The site on this signal transduction histidine kinase phosphotransfer (Hpt) domain from Desulfoluna posed a mixed chemical problem: greasy helical side chains lay beside polar and charged groups, and a binder had to cover the former without leaving the latter short of partners. The binder was a nanobody, numbered sequentially along its chain, as was the target. Every structure and outcome here reflects a computed view of the interface, and none was measured at the bench.

Target sequence: MDLKAIGEDLGLEESEFLEIVELFLETAEADITRLKQAIDGHDMQTLTEAAHSLKGSAGNLGFTEIYRLSKEIETAAREHTLDSLGPVLDSIETLKGDIQDALNAKTA

Starting nanobody: QLQLVESGGGLVQAGGSMRLSCAASGSILFYPMGWHRQAPGKQRELVAAIFFKRTDYDDSVKGRFTISRDNTKNTVYLQMNSLKVEDTAVYYCARPKGSGSDFGYWGQGTQVTVSS

Co-folded model of the target and the binder:
């Protein structure tokens, strides 16, 4: 994952973008926690809200796969089809981990 | 639901200055924010947009208006200098509902009136 290139596509200096990525990882962790809790509790409104939040932040920062997966969760919540969301959420967590690893490599 | 509240509008003489504020009830951190305006009988138009340190302006306001943000206060500002009568409008703060610049959350607006 090339955080410098992603930030450049947004017109941002690398150091500026890395600060934003730190904030994104914090808010994404909170959104993922809300997604898990909403799935467990069959809370469609919270599921939609958390997915929408993650979709918006990921999309605006150029994390396109997290954006696509978050949109899939948002659609599933609106259609009340929760059965297949486990693998989707696992993929989001893996991608977040990849972003965290890339950030750590730049700031170590 | 995200709420946006504009303030700072009013009456000002041509050549004067005014600063508008937009307070958000929720996070605006990862979203482009925009100031739009709507003059009487005209369509709403984008005036200025900001995403982190990147800014864009309508040609009619370049060099006179400055958009800025304070992420710790969830607030966006529009500093308006060298005001002209044609800047008279209702000014709206806006944020996209999703990604990109497809603005979907709007404030109620603040009136700016520039007298000659």
């Amino acid at each position: 994952m090339d955080l410098k290139a992603i930030g450049e596509d947004l017109g941002l200096e690398e150091s500026e973008f890395l600060e934003i990525v730190e904030l994104f990882l914090e808010t994404a962790e909170a959104d993922i926690t809300r997604l898990k809790q909403a799935i467990d509790g069959h809370d469609m409104q919270t599921l939609t809200e958390a997915a929408h939040s993650l979709k918006g932040s990921a999309g605006n920062l150029g994390f396109t796969e997290i954006y696509r997966l978050s949109k899939e969760i948002e659609t599933a919540a609106r259609e009340h089809t929760l059965d297949s969301l486990g693998p989707v959420l696992d993929s989001i967590e893996t991608l977040k981990g990849d972003i965290q690893d890339a950030l750590n490599a730049k700031t170590a | 639901q995200l709420q946006l509240v504009e303030s700072g509008g009013g009456l000002v003489q041509a050549g004067g200055s005014m600063r508008l504020s937009c307070a958000a009830s929720g996070s605006i951190l990862f979203y482009p924010m925009g100031w739009h305006r709507q003059a009487p009988g005209k369509q709403r138009e984008l005036v200025a947009a900001i995403f982190f340190k990147r800014t864009d302006y309508d040609d009619s306001v370049k060099g006179r208006f400055t958009i800025s943000r304070d992420n710790t206060k969830n607030t966006v500002y529009l500093q308006m200098n060298s005001l002209k009568v044609e800047d008279t409008a209702v000014y709206y703060c806006a944020r996209p509902k999703g990604s990109g610049s497809d603005f979907g959350y709007w404030g109620q607006g603040t009136q700016v009136t520039v007298s000659s």

In the starting model, the binder's CDR1 set F30 among target I20, L23, F24, T27, S57 and L61. From CDR2, F51 and F52 covered a neighbouring patch around target L10 and L12, while K53 formed a salt bridge with target E16. The CDR3 backbone hydrogen-bonded to target H52 and N60.

Round 1 changed the binder by F to Y at position 51, R to Q at 54 and S to I at 99, and it was predicted to bind far more loosely. F51 had rested against target L10 and N60, R54 had bonded to the backbone of that leucine, and S99 had lain against target G59. The variant could not be placed reliably, so no single swap could be blamed.

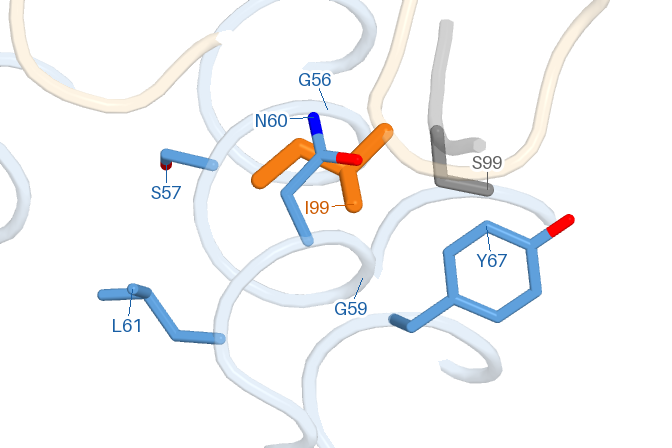
S to I at 99, laid onto the earlier pose near target G56, G59, N60 and Y67, with the old side chain gray, the new one orange and target residues blue. Only one of the repeated predictions is pictured each time, with dashes for its possible hydrogen bonds; a bond that most other predictions lack is treated as absent in the text.

Round 2 tried K to E at position 97. Predicted affinity was raised relative to the start, and the swap was carried forward. The backbone of K97 had hydrogen-bonded to target H52, whereas the glutamate only grazed it. The contacts did not explain the gain, although reversing the charge may have suited the local electrostatics.

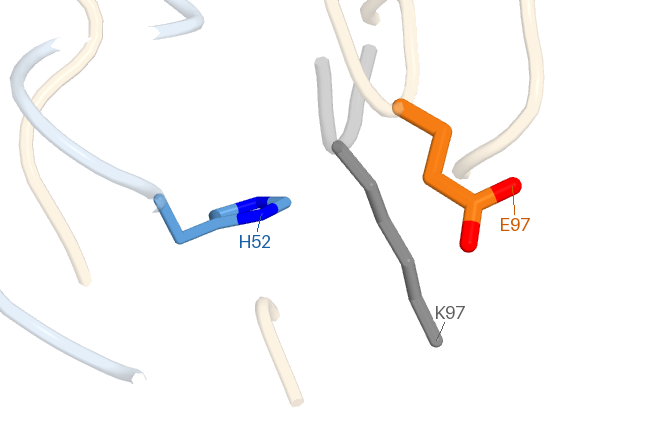
K to E at 97, beside target H52.

Carrying Y to K at position 31, the round 3 binder was severely impaired in predicted binding compared with the best design so far. The tyrosine had lain over target G56, and with lysine no dependable pose emerged. Glycine leaves a helix backbone exposed, and a flat ring probably covered it better than a flexible, charged chain.

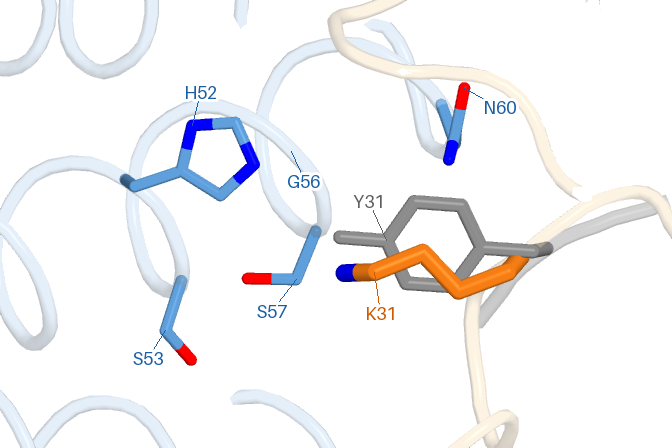
Y to K at 31, with target H52, S53, G56, S57 and N60.

In round 4, the calculations indicated that F to L at position 30 disfavored complex formation. Leucine kept most of the ring's neighbours and the backbone bond to target N60, but no longer reached target I20, and binder F51 came away from target L10. In this setting, the smaller side chain seemed to fill the hydrophobic patch less well.

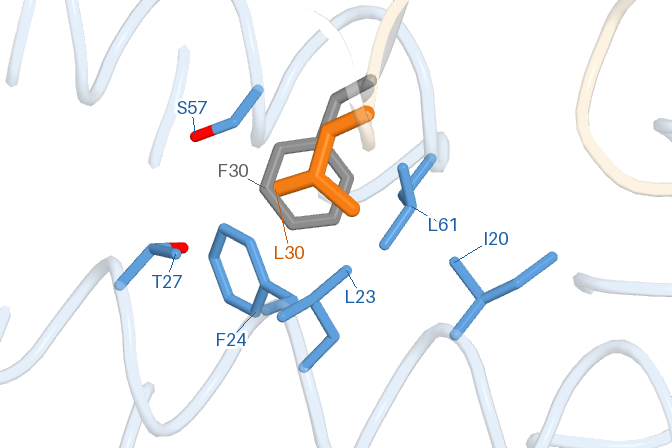
F to L at 30, among target I20, L23, F24, T27, S57 and L61.

With P to V at position 32, F to R at 51 and G to A at 98, round 5 gave a weaker modelled interaction than the best design so far. Valine lost the proline's faint contact with target N60, while alanine preserved the backbone bond there. Arginine bonded to the backbone of target N60 but gave up the packing on target L10, and binder K53 slipped off target E16. Lost hydrophobic cover was a plausible cause, though it was not isolated.

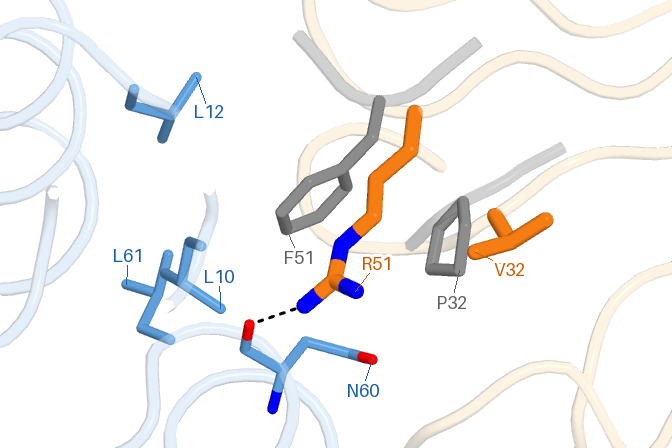
F to R at 51 and P to V at 32, near target L10, L12, N60 and L61.

Given F to L at positions 30 and 51 and F to H at 52 in round 6, predicted binding dropped steeply. These rings had covered much of the target's greasy surface, with F52 against target I20 and L61. No trustworthy pose remained, perhaps because the swaps together removed bulk and brought a polar ring to a nonpolar patch.

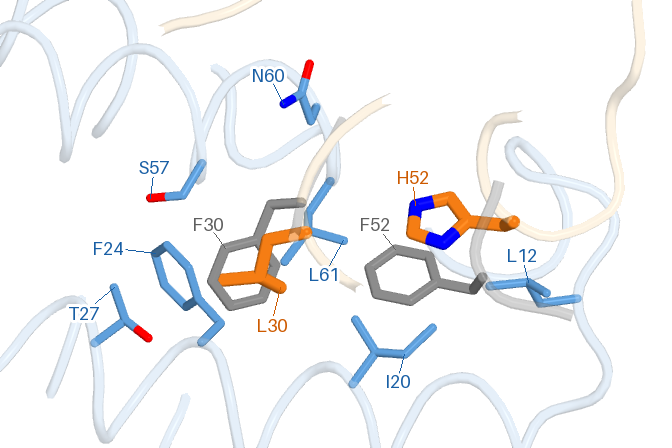
F to L at 30 and F to H at 52, with target L12, I20, F24 and L61.

Once G to K at position 98 was made in round 7, the binder was expected to hold the target more loosely. The glycine's backbone bond to target N60 gave way to a glancing contact. Binder S99 picked up a bond to that asparagine and R54 reached target L12, but packing on target L10, E16 and G59 was lost. The loop may have depended on glycine's conformational freedom.

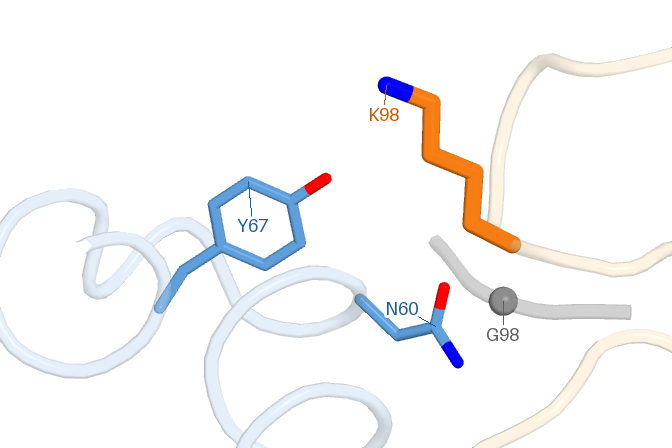
G to K at 98, near target N60 and Y67.

Round 8 combined P to S at position 32, F to T at 51 and G to Q at 100. Computed affinity was greatly lowered. All the original residues had met target N60: the proline lightly, the phenylalanine by packing and the glycine through its backbone. Without a credible model of the new complex, their contributions could not be separated.

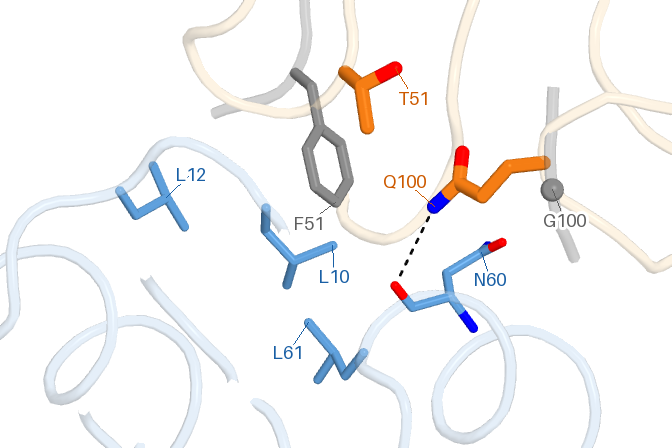
F to T at 51 and G to Q at 100, with target L10, L12, N60 and L61.

Carrying E to H at position 97, the round 9 binder was impaired in predicted binding. Histidine brushed target H52 just as glutamate had, while binder R54 lost its bond to the backbone of target L10. Glutamate had now outperformed both lysine and histidine, which suggested a preference for negative charge here.

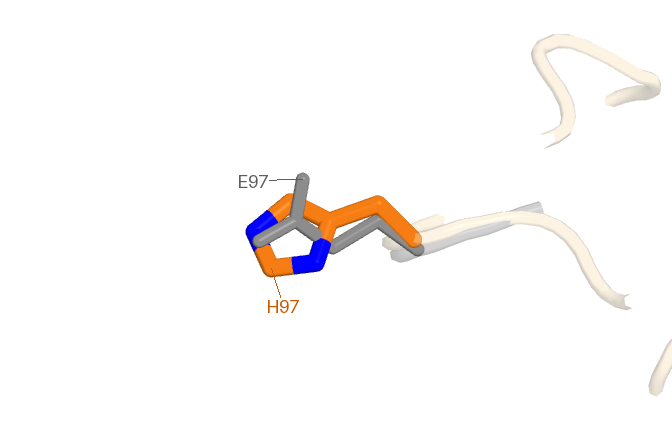
E to H at 97, with no target residue close enough to be drawn.

The round 10 calculations indicated that T in place of F at position 30 strongly disfavored the complex. The ring's broad contact, from target I20 across to L61, was replaced by no reliable arrangement. Threonine, short and partly polar, presumably offered too little to that hydrophobic surface.

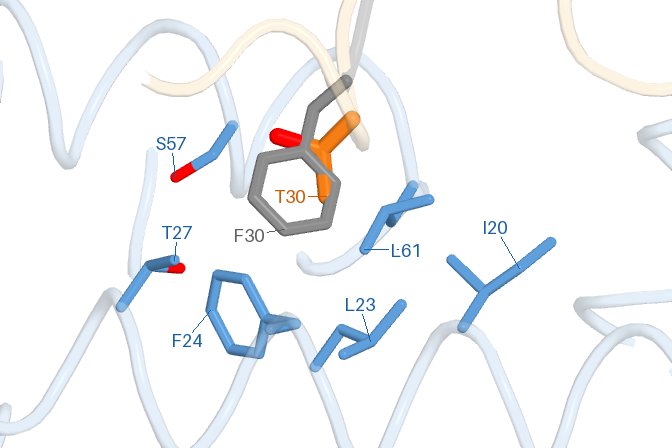
F to T at 30, among target I20, L23, F24, T27, S57 and L61.

With F to S at position 30 in round 11, the modelled interaction was far weaker than that of the best design so far. Again the pose was uncertain. Serine has even less nonpolar surface than threonine, and the milder loss with leucine supported the idea that this position needed a sizeable hydrophobic group.

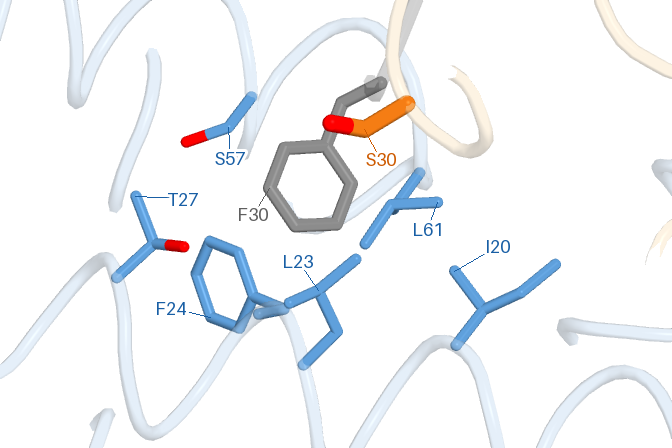
F to S at 30, among target I20, L23, F24, T27, S57 and L61.

Given R to K at position 54 in round 12, predicted binding stayed about level, and arginine was retained. Its hydrogen bond to the backbone of target L10 dwindled to a marginal contact with lysine. That bond apparently mattered little, at least while the positive charge remained.

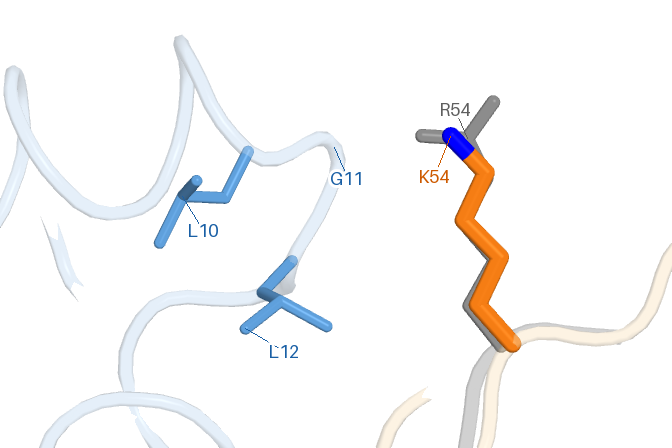
R to K at 54, beside target L10, G11 and L12.

Once K to R at position 53 was made in round 13, the binder was predicted to bind much as before, so lysine stayed. In the best design so far, K53 simply leaned on target E16; arginine added a salt bridge and a backbone hydrogen bond. Such bonds compete with water, which may be why they bought nothing evident.

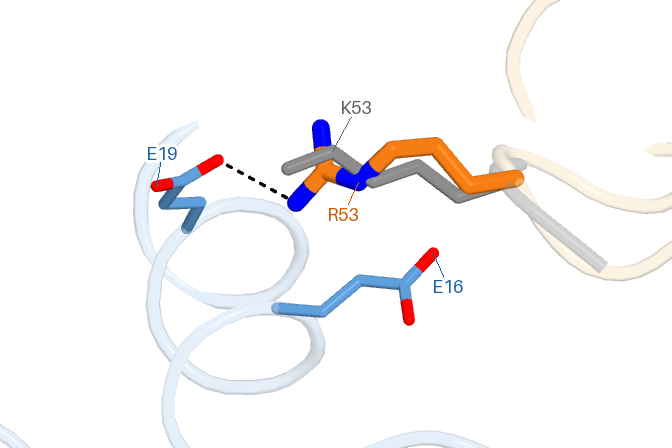
K to R at 53, with target E16 and E19.

Round 14 brought together P to G at position 32, F to L at 51 and P to L at 96. Predicted affinity was raised, and all three were carried forward. G32 and L96 now made backbone hydrogen bonds to target N60, with L96 also packing against it, while L51 kept the contacts with target L10 and N60. Binder Y31, F52 and K53 gained packing on target N60, L10 and L12, respectively. In exchange, F30 lost its hold on target N60 and L61, and K53 its packing on target E16. Proline lacks a backbone NH and restricts the chain, so replacing it may have let the loops close around the asparagine, although no swap was tested alone.

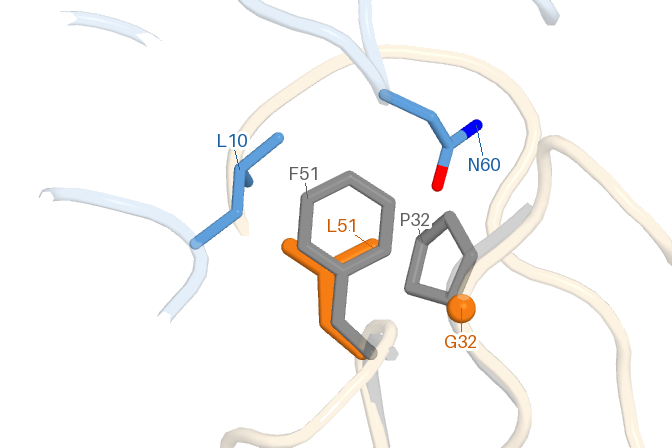
F to L at 51 and P to G at 32, with the old binder laid onto the new pose beside target L10 and N60.

Carrying L to W at position 96, the round 15 binder was badly impaired in modelled binding. Tryptophan only skimmed target N60, where leucine had both packed and bonded. Binder Y31 and G32 also let go of that residue and S99 left target Y67, although F30 regained its earlier contacts. The indole was probably too bulky for the arrangement around the asparagine.

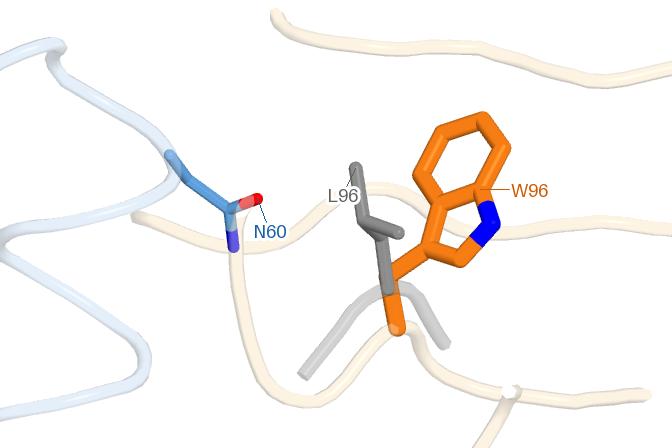
L to W at 96, beside target N60.

For round 16, the calculations indicated that Y to S at position 31, G to Y at 32 and Y to M at 105 heavily disfavored the complex. Positions 31 and 32 kept only a slight touch on target N60, and binder L96 lost its grip there. The tyrosine cover over target G56 and S57 disappeared, as did the packing of binder residues 105 and 97 on target H52. Gains elsewhere, including a bond from S99 to target Y67, evidently did not compensate.

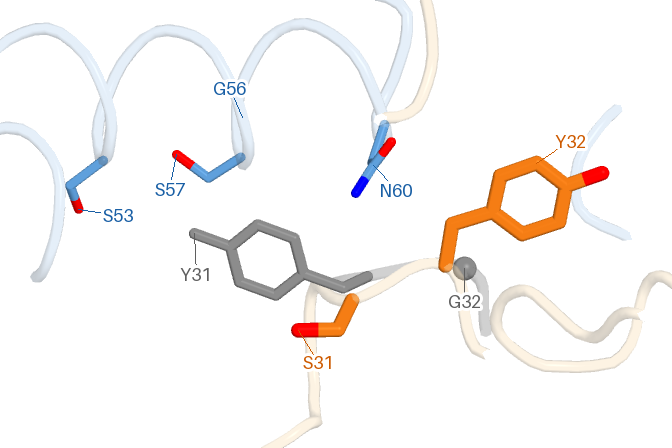
Y to S at 31 and G to Y at 32, with target S53, G56, S57 and N60.

With F to L at position 30 in round 17, the predicted interaction was stronger than that of the best design so far, and the swap was kept. Leucine gave up target I20, F24 and T27, held target L23 and S57, and gained target L61, while binder L29 settled against target L23. The same swap had hurt in round 4. The changes of round 14 had probably reseated CDR1 so that a smaller hydrophobic side chain fitted better.

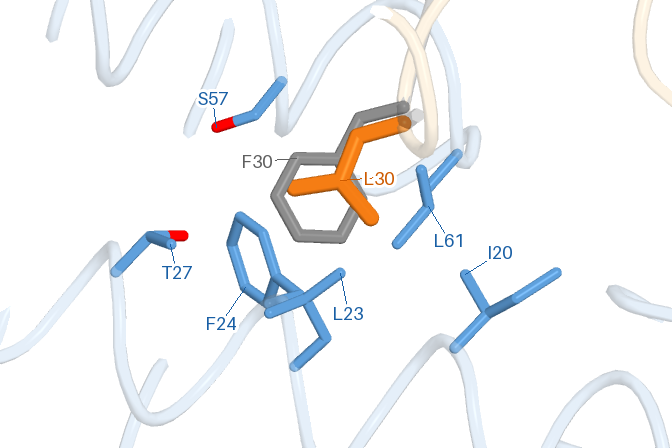
F to L at 30, among target I20, L23, F24, T27, S57 and L61.

Given Y to R at position 31, G to L at 98 and S to D at 99 in round 18, computed binding dropped sharply. Each newcomer found a partner: arginine bonded to the backbone of target S53, leucine lay against target G59 and Y67, and aspartate paired with target K71. But the tyrosine's packing was gone, along with the backbone bonds from binder positions 32, 96 and 98 to target N60. Those losses seemed to outweigh the gains, even with binder L30 now bonding to the asparagine.

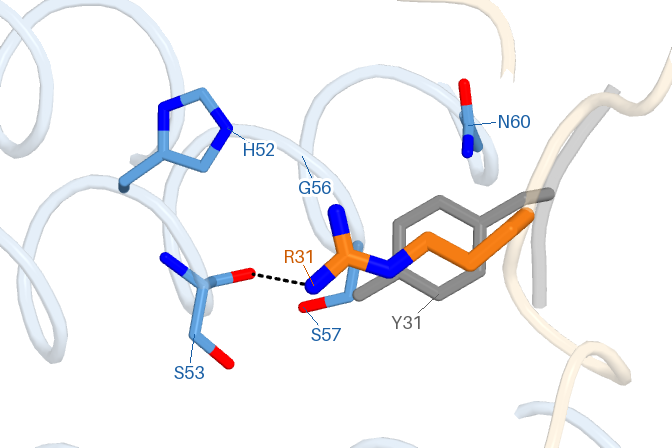
Y to R at 31, with target H52, S53, G56, S57 and N60.

Once L to I at position 29 was made in round 19, the binder was expected to bind about as before, and leucine stayed. Both isomers rested on target L23, which appeared indifferent to where the side chain branched.

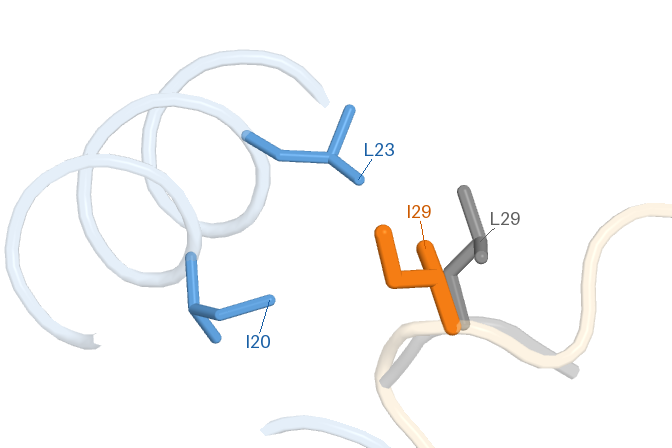
L to I at 29, near target I20 and L23.

The best design overall came from round 17 and was predicted to bind far better than the start, with a confidently modelled interface. It carried F to L at position 30, P to G at 32, F to L at 51, P to L at 96 and K to E at 97.

Final nanobody: QLQLVESGGGLVQAGGSMRLSCAASGSILLYGMGWHRQAPGKQRELVAAILFKRTDYDDSVKGRFTISRDNTKNTVYLQMNSLKVEDTAVYYCARLEGSGSDFGYWGQGTQVTVSS

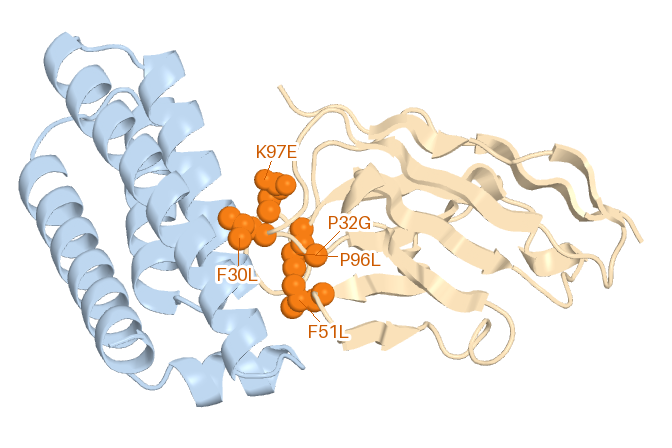
The whole final complex, with the target pale blue, the binder pale orange and side chains that differ from the start as orange spheres.

Taken together, the predictions favored a binder that surrounded target N60 with backbone hydrogen bonds, using glycine at positions 32 and 98 and leucine at 96, with Y31 lying across target G56 and S57. Alongside this they favored hydrophobic cover: leucine or isoleucine at 29 and leucine at 30 against target L23, with L51 and F52 over the patch formed by target L10, L12, I20 and L61. Whether leucine or phenylalanine served better at 30 depended on the surrounding loops. Glutamate was preferred at 97, where it finally joined binder Y105 against target H52, and binder D102 paired with target K55. Either lysine or arginine served at 53 and 54. The predictions argued against small polar residues at 30, lysine at 31 or 98, tryptophan at 96, and new peripheral contacts bought at the expense of the backbone bonds to target N60.